# Fitting a nanobody to the helical face of an ABM domain protein

A protein surface that mixes oily and charged side chains poses a double problem: a partner must cover the nonpolar patches without stranding the polar groups beside them. Here that surface lay mainly on the helices of an ABM domain-containing protein from Rhodobacterales, and the partner was a nanobody.

Target: MSDAMHGNLFAINIRPECRQAFLDASIFEAQSVVSEELGVFQFQVMVDAADPNRFYFYEVFRDEAAVQAHRDTSAFKNWWDSIQPMLESEIEIIANMRTVFPSAKGFEIQKPGLLQW

Starting nanobody: EVQLVESGGGVVQPGGSLRLSCAASGSILSTDFLAWYRQAPGKQRELVALISGGRGGGSADSVKGRFTISRVNAKDTVYLQMNSLRPEDTALYYCYMLRIDGKKAAAYWGQGTLVTVSS

Folding the sequences together gives this model.
């Protein structure tokens, strides 16, 4: 029945002078998340199409325990501390969500070979 | 105004070790964002390791377990310990500092130190 997973969407507004450092640190964190955390199914860092200093983090976790495990990692804590002086405003929680599609098992088969442009 | 000077690069065989140093001309503050970047010929510059004031450092996946960033505040120096070096680690290595001071932020780059890993 329910393979529903936990989705989180955050927006982060960054001081323009810190944009490069924020991007590098966030990609660094995202790579660690994807490689080390079995409970993370998607971790996407995106920039607003109109505001180059506004970033969105879209995350999909197996369950709440995986969310907590993510926040307990040294990589997350290091990233969190590094970015605080870079913030233009408080981090915005846009939504906490449950997946409807795909199922947890469906992530692996959804679109193999998509990047053939 | 801060100047960063890297040293410690050189030629080393695969499996070898090097320790890079980055001396800052002024005090390194606890709030400074400190990092090492590298750029191999024909490639984009990439972050290798970072350290911030209140926490230990982290390393990029490509060098995790092999490279360690550290700082010694009394010497205003940042280090990169590089172990188990591979030919793909050959690059110009840059020290980087981002200083955020109230309404201003300033980025400082060193000139780079060359690391060549070859047999």
């Amino acid at each position: 029945m329910s393979d529903a997973m936990h989705g989180n969407l955050f927006a982060i507004n960054i001081r323009p002078e810190c944009r490069q450092a924020f991007l590098d640190a966030s990609i660094f964190e995202a790579q660690s998340v994807v490689s080390e955390e079995l409970g993370v199914f998607q971790f996407q860092v995106m920039v607003d199409a109109a505001d180059p200093n506004r970033f969105y983090f879209y995350e999909v976790f197996r369950d709440e325990a995986a969310v907590q495990a993510h926040r307990d990692t040294s990589a997350f804590k290091n990233w969190w501390d590094s970015i605080q002086p870079m913030l233009e405003s408080e981090i915005e929680i846009i939504a906490n969500m449950r997946t409807v599609f795909p199922s947890a098992k469906g992530f692996e088969i959804q679109k193999p070979g998509l990047l053939q442009w | 105004e801060v100047q960063l000077v890297e040293s410690g690069g050189g030629v080393v065989q695969p499996g070898g070790s090097l320790r890079l140093s980055c001396a800052a001309s002024g005090s390194i503050l606890s709030t400074d964002f400190l990092a090492w970047y590298r750029q191999a010929p024909g490639k984009q510059r990439e972050l290798v390791a970072l350290i911030s004031g209140g926490r230990g450092g982290g390393s990029a996946d490509s060098v995790k377990g092999r490279f360690t960033i550290s700082r010694v505040n009394a010497k205003d120096t940042v280090y990169l310990q590089m172990n188990s070096l591979r030919p793909e680690d050959t690059a110009l290595y840059y020290c980087y500092m981002l200083r955020i001071d109230g309404k201003k932020a300033a980025a400082y780059w060193g000139q780079g130190t060359l690391v060549t890993v070859s047999s």

All structures and outcomes described here were computed, and none was measured at the bench. Residues are numbered sequentially along each chain, not by an antibody convention. Every swap was made in the nanobody, and each trial was compared with the working design, the best one up to that point.

## Trial 1: S52K/K104N

In CDR2, S52 hydrogen-bonded to target S82; in CDR3, K104 grazed target R15. The swaps were predicted to weaken the interaction and were dropped. K52 lay against target A25 without the hydrogen bond, and nanobody F33 lost its own contact with A25, suggesting that the longer side chain crowded its neighbor.

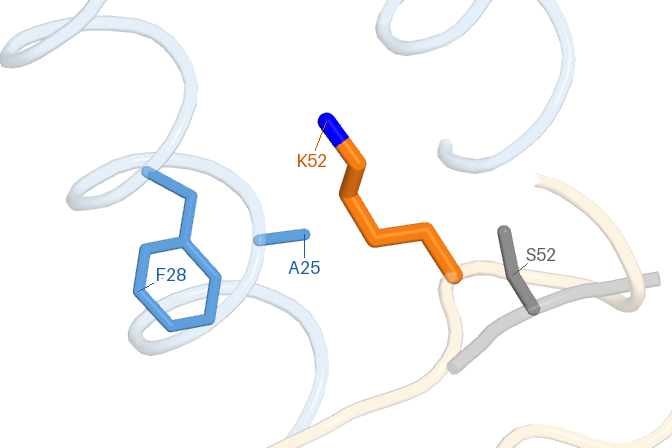
S52K near target A25 and F28, with the old binder laid onto the new pose (old side chain gray, new orange, target residues blue). Each close-up shows one of several predicted models, with close polar atoms joined by dashes; a bond that most other predictions lack is treated as absent in the text.

## Trial 2: L50M/G58N

L50 rested on target A25 and F28, while G58 only brushed F28 and N78. The pair was a predicted improvement and entered the working design. M50 kept leucine's contacts, and N58 lay against target F28, A75 and N78, hydrogen-bonding to the A75 backbone. Added coverage may explain the gain, though neither swap was tested alone.

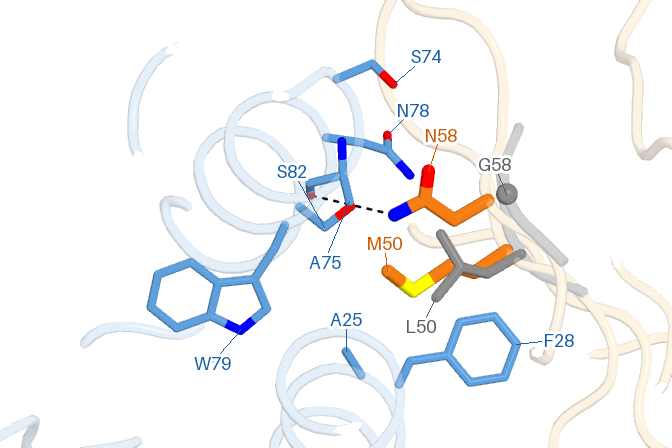
L50M/G58N among target A25, F28, A75 and N78.

## Trial 3: R55I/G57R/L98Q

R55 met target K77 and formed a salt bridge with D81, G57 skirted target N78, and L98 lay on target C18 and M86. Predicted binding fell sharply, and the swaps were discarded. No reliable pose emerged. Placing a polar amide on a sulfur-rich, nonpolar patch was one plausible cost.

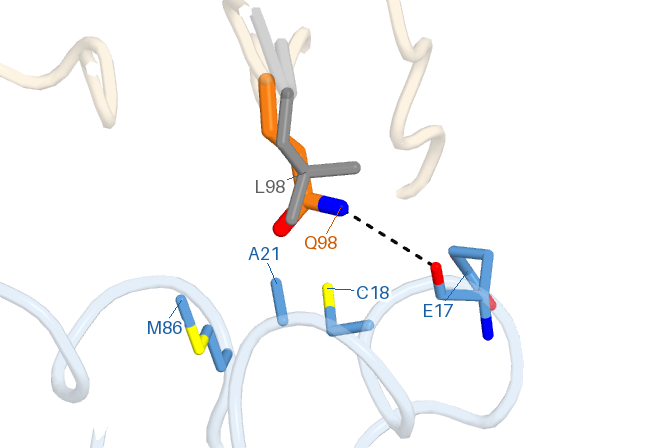
L98Q beside target C18, A21 and M86.

## Trial 4: G57E/G102L

G57 lightly touched target N78, and the G102 backbone hydrogen-bonded to target R15. According to the model, these swaps decreased binding, so neither was kept. E57 made a backbone hydrogen bond to N78, but the R15 bond vanished and nanobody F33, R55 and I100 each shed a contact. Replacing flexible glycines may have strained the loops.

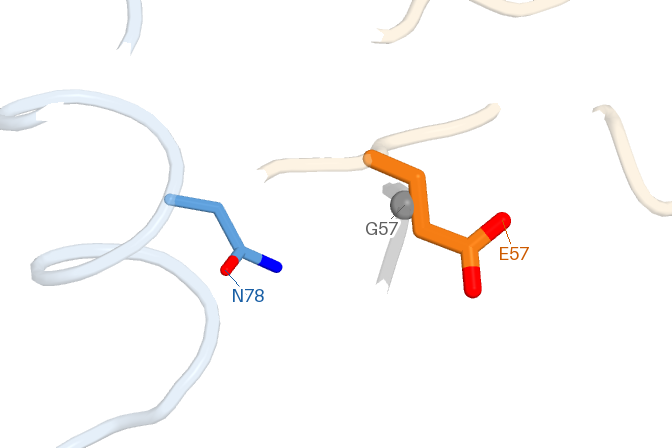
G57E next to target N78.

## Trial 5: G54R/R55F/I100V

G54 had no stable contact, R55 was paired with target D81, and I100 covered target C18, P85 and M86. Together the swaps appeared to favor binding in the model and were adopted. R54 reached D81, F55 lay along target K77 and D81, and V100 sat on target R15 and P85. Nanobody M50 also gained target W79, although S52 let go of S82. The new arginine probably took over the old one's role.

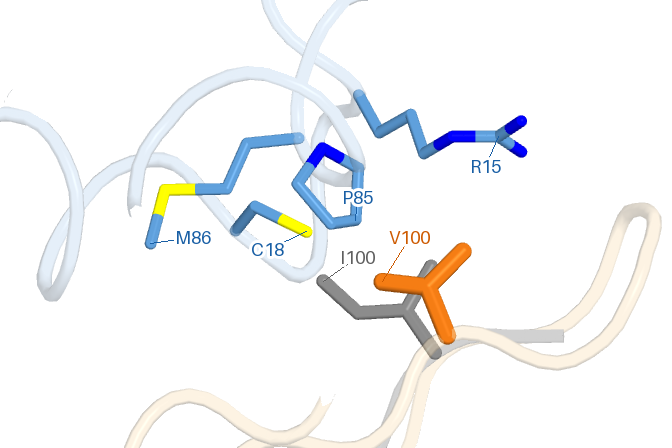
I100V with target R15, C18, P85 and M86.

## Trial 6: F33L/S52N/G53Y

F33, in CDR1, spanned target A21, A25, S82 and M86. S52 now hydrogen-bonded to target D81, which G53 grazed. The predicted interaction became much weaker, and the set was rejected. N52 hydrogen-bonded to target N78 and S82, but L33 hardly reached S82 and M86, and Y53 found no lasting partner. New polar bonds apparently could not replace the ring's broad packing.

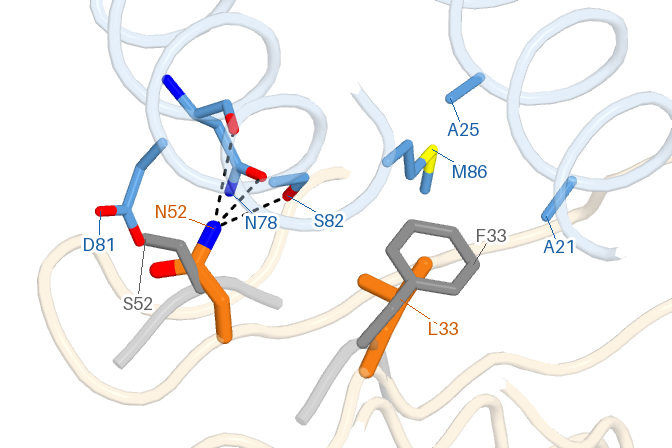
S52N/F33L with target A21, A25, N78, S82 and M86.

## Trial 7: I51V/A107S

I51 brushed target N78 and S82, and A107 made no consistent contact. The result was a computed improvement, and both swaps were carried forward. V51 merely grazed N78, as S107 did target E17; such faint contacts did not explain the gain.

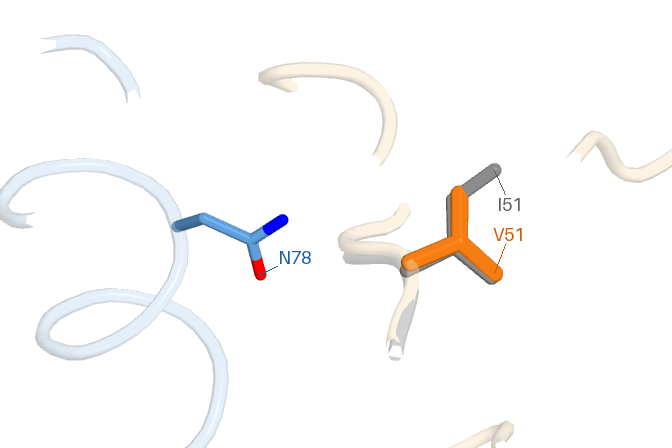
I51V near target N78.

## Trial 8: T31D/Y96D

T31 skimmed target P85, and Y96 lay on target A21. Predicted binding was greatly reduced, and the working design stood. The nanobody took a different pose, with D31 out of contact and D96 salt-bridged to target R19. Charges at the edge of a nonpolar patch may have disfavored the original fit.

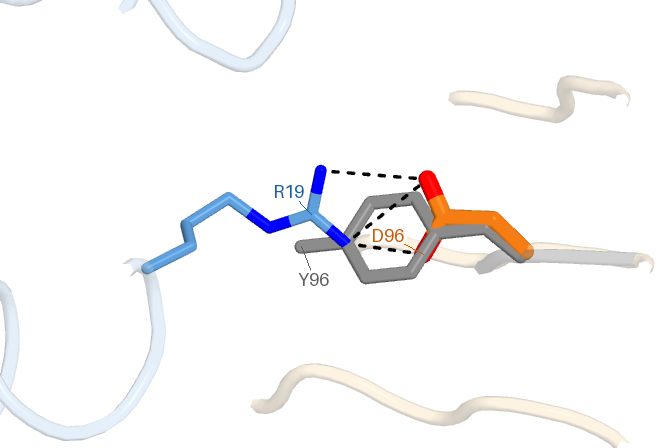
Y96D and target R19, with the old binder laid onto the new pose.

## Trial 9: V51I/G56P/K103G

V51 grazed target N78, the G56 backbone hydrogen-bonded to it, and K103 brushed target R15. The model left binding essentially unaffected, and the swaps were not retained. All three new residues made only faint contacts. Backbone bonds from nanobody positions 56 and 102 disappeared while S52 and N58 engaged N78, so losses and gains may have cancelled.

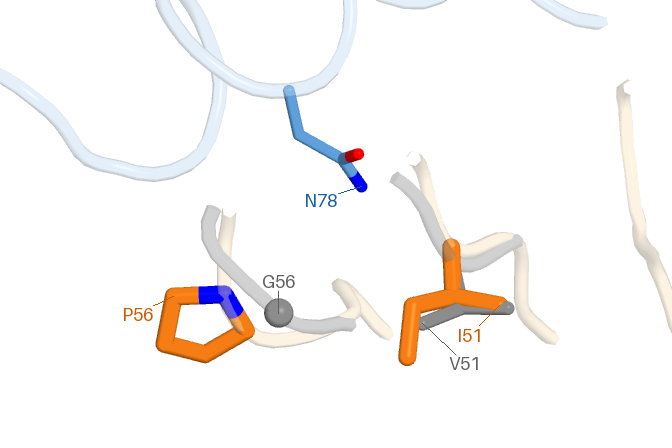
G56P/V51I beside target N78.

## Trial 10: S52Y/R54E/Y96W

S52 and R54 held target D81 by a hydrogen bond and a salt bridge, while Y96 rested on target A21. The combination appeared to disfavor modelled binding strongly and was set aside. The complex could not be placed with confidence. Glutamate would be expected to repel D81, and the larger rings may have added crowding.

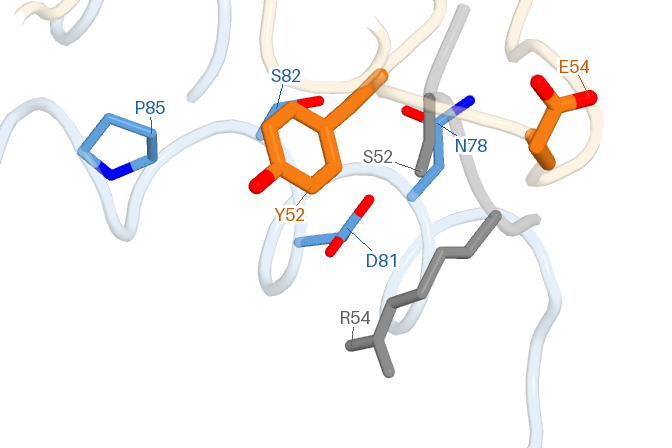
S52Y/R54E near target N78, D81 and S82, with the variant laid onto the earlier pose.

## Trial 11: F33L/V100Y

F33 bridged two target helices, and V100 touched target R15 and P85. The interaction was predicted to be far weaker, and the pair was dropped. Y100 kept both partners and hydrogen-bonded to R15, but L33 retained only target S82. The echo of trial 6 pointed to the missing phenyl ring, though F33L was never isolated.

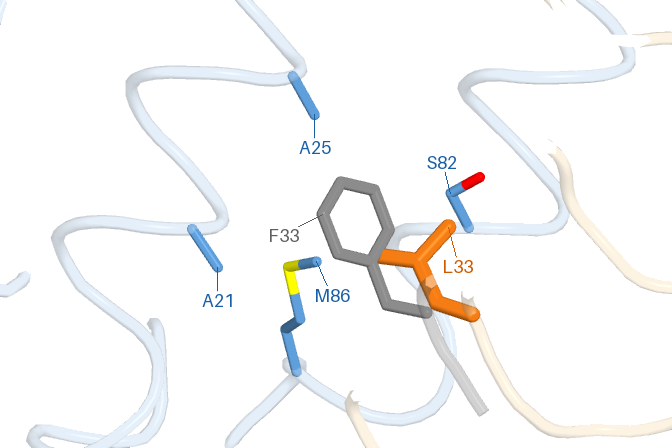
F33L facing target A21, A25, S82 and M86.

## Trial 12: F33E/G57M/S59D

F33 again covered its largely nonpolar patch, while G57 and S59 skimmed target N78 and F28, respectively. This was a large predicted regression, and nothing was kept. No dependable pose was found. A carboxylate at position 33 would probably pay heavily for leaving water, with no positive partner in that patch.

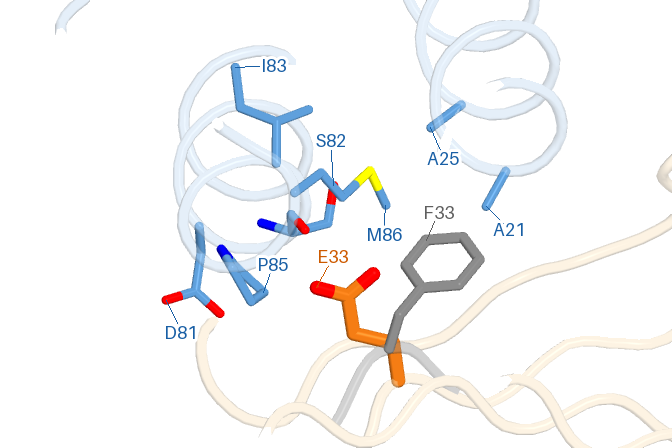
F33E amid target A21, A25, S82 and M86.

## Trial 13: M50L/V51I/N58G

M50 touched target A25, F28, N78 and W79; V51 grazed N78; and N58 lay on target F28 and A75. Computed binding was reduced, so these reversions were discarded. I51 still grazed N78, but L50 reached only A25 and F28, and G58 gave up A75. Reduced coverage was the likely cause, consistent with trial 2.

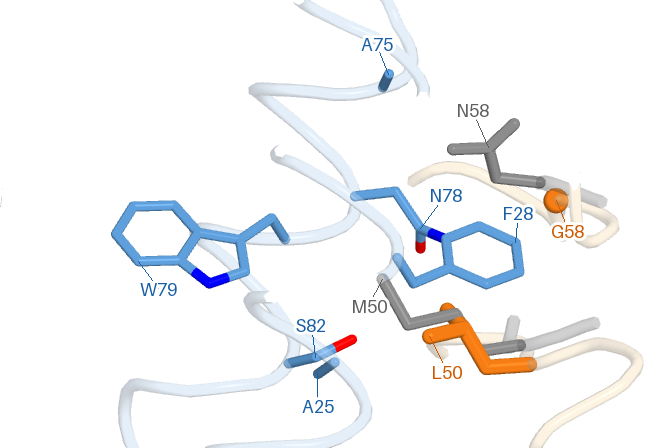
M50L/N58G with target A25, F28, A75, N78 and W79.

## Trial 14: T31A/F55I/L98I

T31 brushed target P85, F55 lay along target K77 and D81, and L98 covered target C18 and M86. In the model, the swaps decreased binding, and they were not adopted. A31 and I98 preserved their contacts, while I55 traded D81 for target N78. Nanobody M50, G56 and N58 each lost a contact, hinting at a disturbed CDR2.

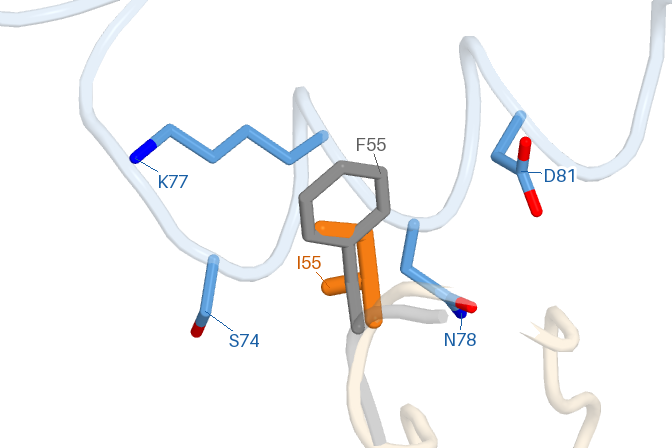
F55I beside target K77, N78 and D81.

## Trial 15: V51I/F55P/G57A

V51 and G57 skirted target N78, and F55 rested on target K77 and D81. Jointly the swaps appeared to favor predicted binding and joined the working design. Yet I51 touched only lightly, P55 and A57 had no steady partners, and nanobody S52 and G56 lost hydrogen bonds, although T31 settled onto target P85. The contacts offered little explanation; proline and alanine may have stiffened the loop usefully.

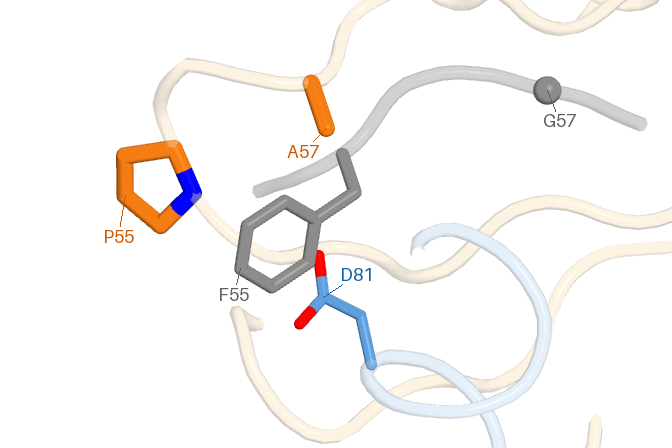
F55P/G57A near target D81, with the old binder laid onto the new pose.

## Trial 16: M50F/I51Q/Y96M

M50 lay on target A25, F28 and W79, with a backbone hydrogen bond to N78. I51 grazed target N78 and S82, and Y96 target A21. The predicted interaction was weaker, and the set was rejected. Q51 and M96 stayed marginal. F50 added S82 but lacked the N78 bond, while nanobody T31 and R54 lost their packing on target P85 and D81. A rigid ring may have fitted less readily than methionine.

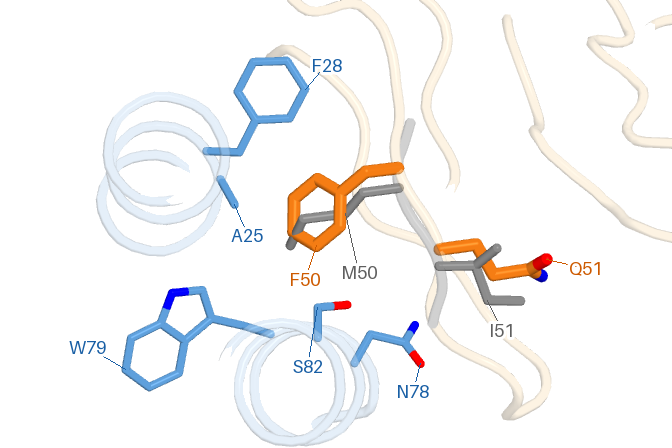
M50F/I51Q among target A25, F28, N78, W79 and S82.

## Trial 17: D101S/A105M

D101 had no persistent contact, and A105 skimmed target E17 and C18. The outcome was a steep computed regression, leaving the working design unchanged. The pose shifted: S101 brushed target F28, and M105 occupied target A25, F28, N78 and W79, while nanobody T31, M50 and L98 lost contacts. The new methionine seemingly competed for the patch that M50 already served.

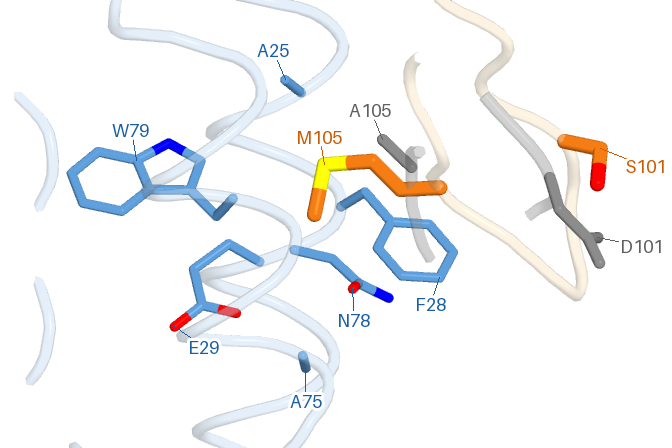
A105M/D101S with target A25, F28, N78 and W79, the old binder laid onto the new pose.

## What the target wants

The best design came from trial 15 and differed from the start by L50M/G54R/R55P/G57A/G58N/I100V/A107S. Its modelled interface was confident, and its predicted binding was far better than the starting nanobody's.

Final nanobody: EVQLVESGGGVVQPGGSLRLSCAASGSILSTDFLAWYRQAPGKQRELVAMISGRPGANSADSVKGRFTISRVNAKDTVYLQMNSLRPEDTALYYCYMLRVDGKKAASYWGQGTLVTVSS

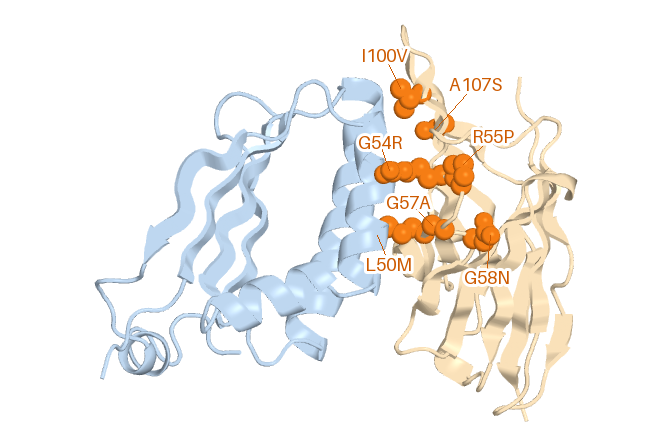
The final complex, with the target pale blue, the binder pale orange and side chains that differ from the start shown as orange spheres.

The predictions favored a nonpolar core on the nanobody: aromatic F33 across target A21, A25, S82 and M86; flexible M50 over target A25, F28 and W79; and L98 on target C18 and M86. Compact T31 and V100 flanked target P85. The framework contributed too, with L47 and S62 on target F28 and Y37 hydrogen-bonded to target D24, though these positions were never varied.

At the rim, the predictions favored a small serine at nanobody position 52 and an arginine within reach of target D81, finally at 54. Asparagine at 58 was favored together with M50, and position 55 needed no direct contact.

Because swaps always came in groups, the cautions are inferences. The models disfavored designs that shrank or charged F33, enlarged S52, placed acids at 31, 54 or 96, made 98 polar, or put a long nonpolar side chain at 105. New hydrogen bonds and salt bridges did not rescue predicted binding when the core packing or the pose was lost.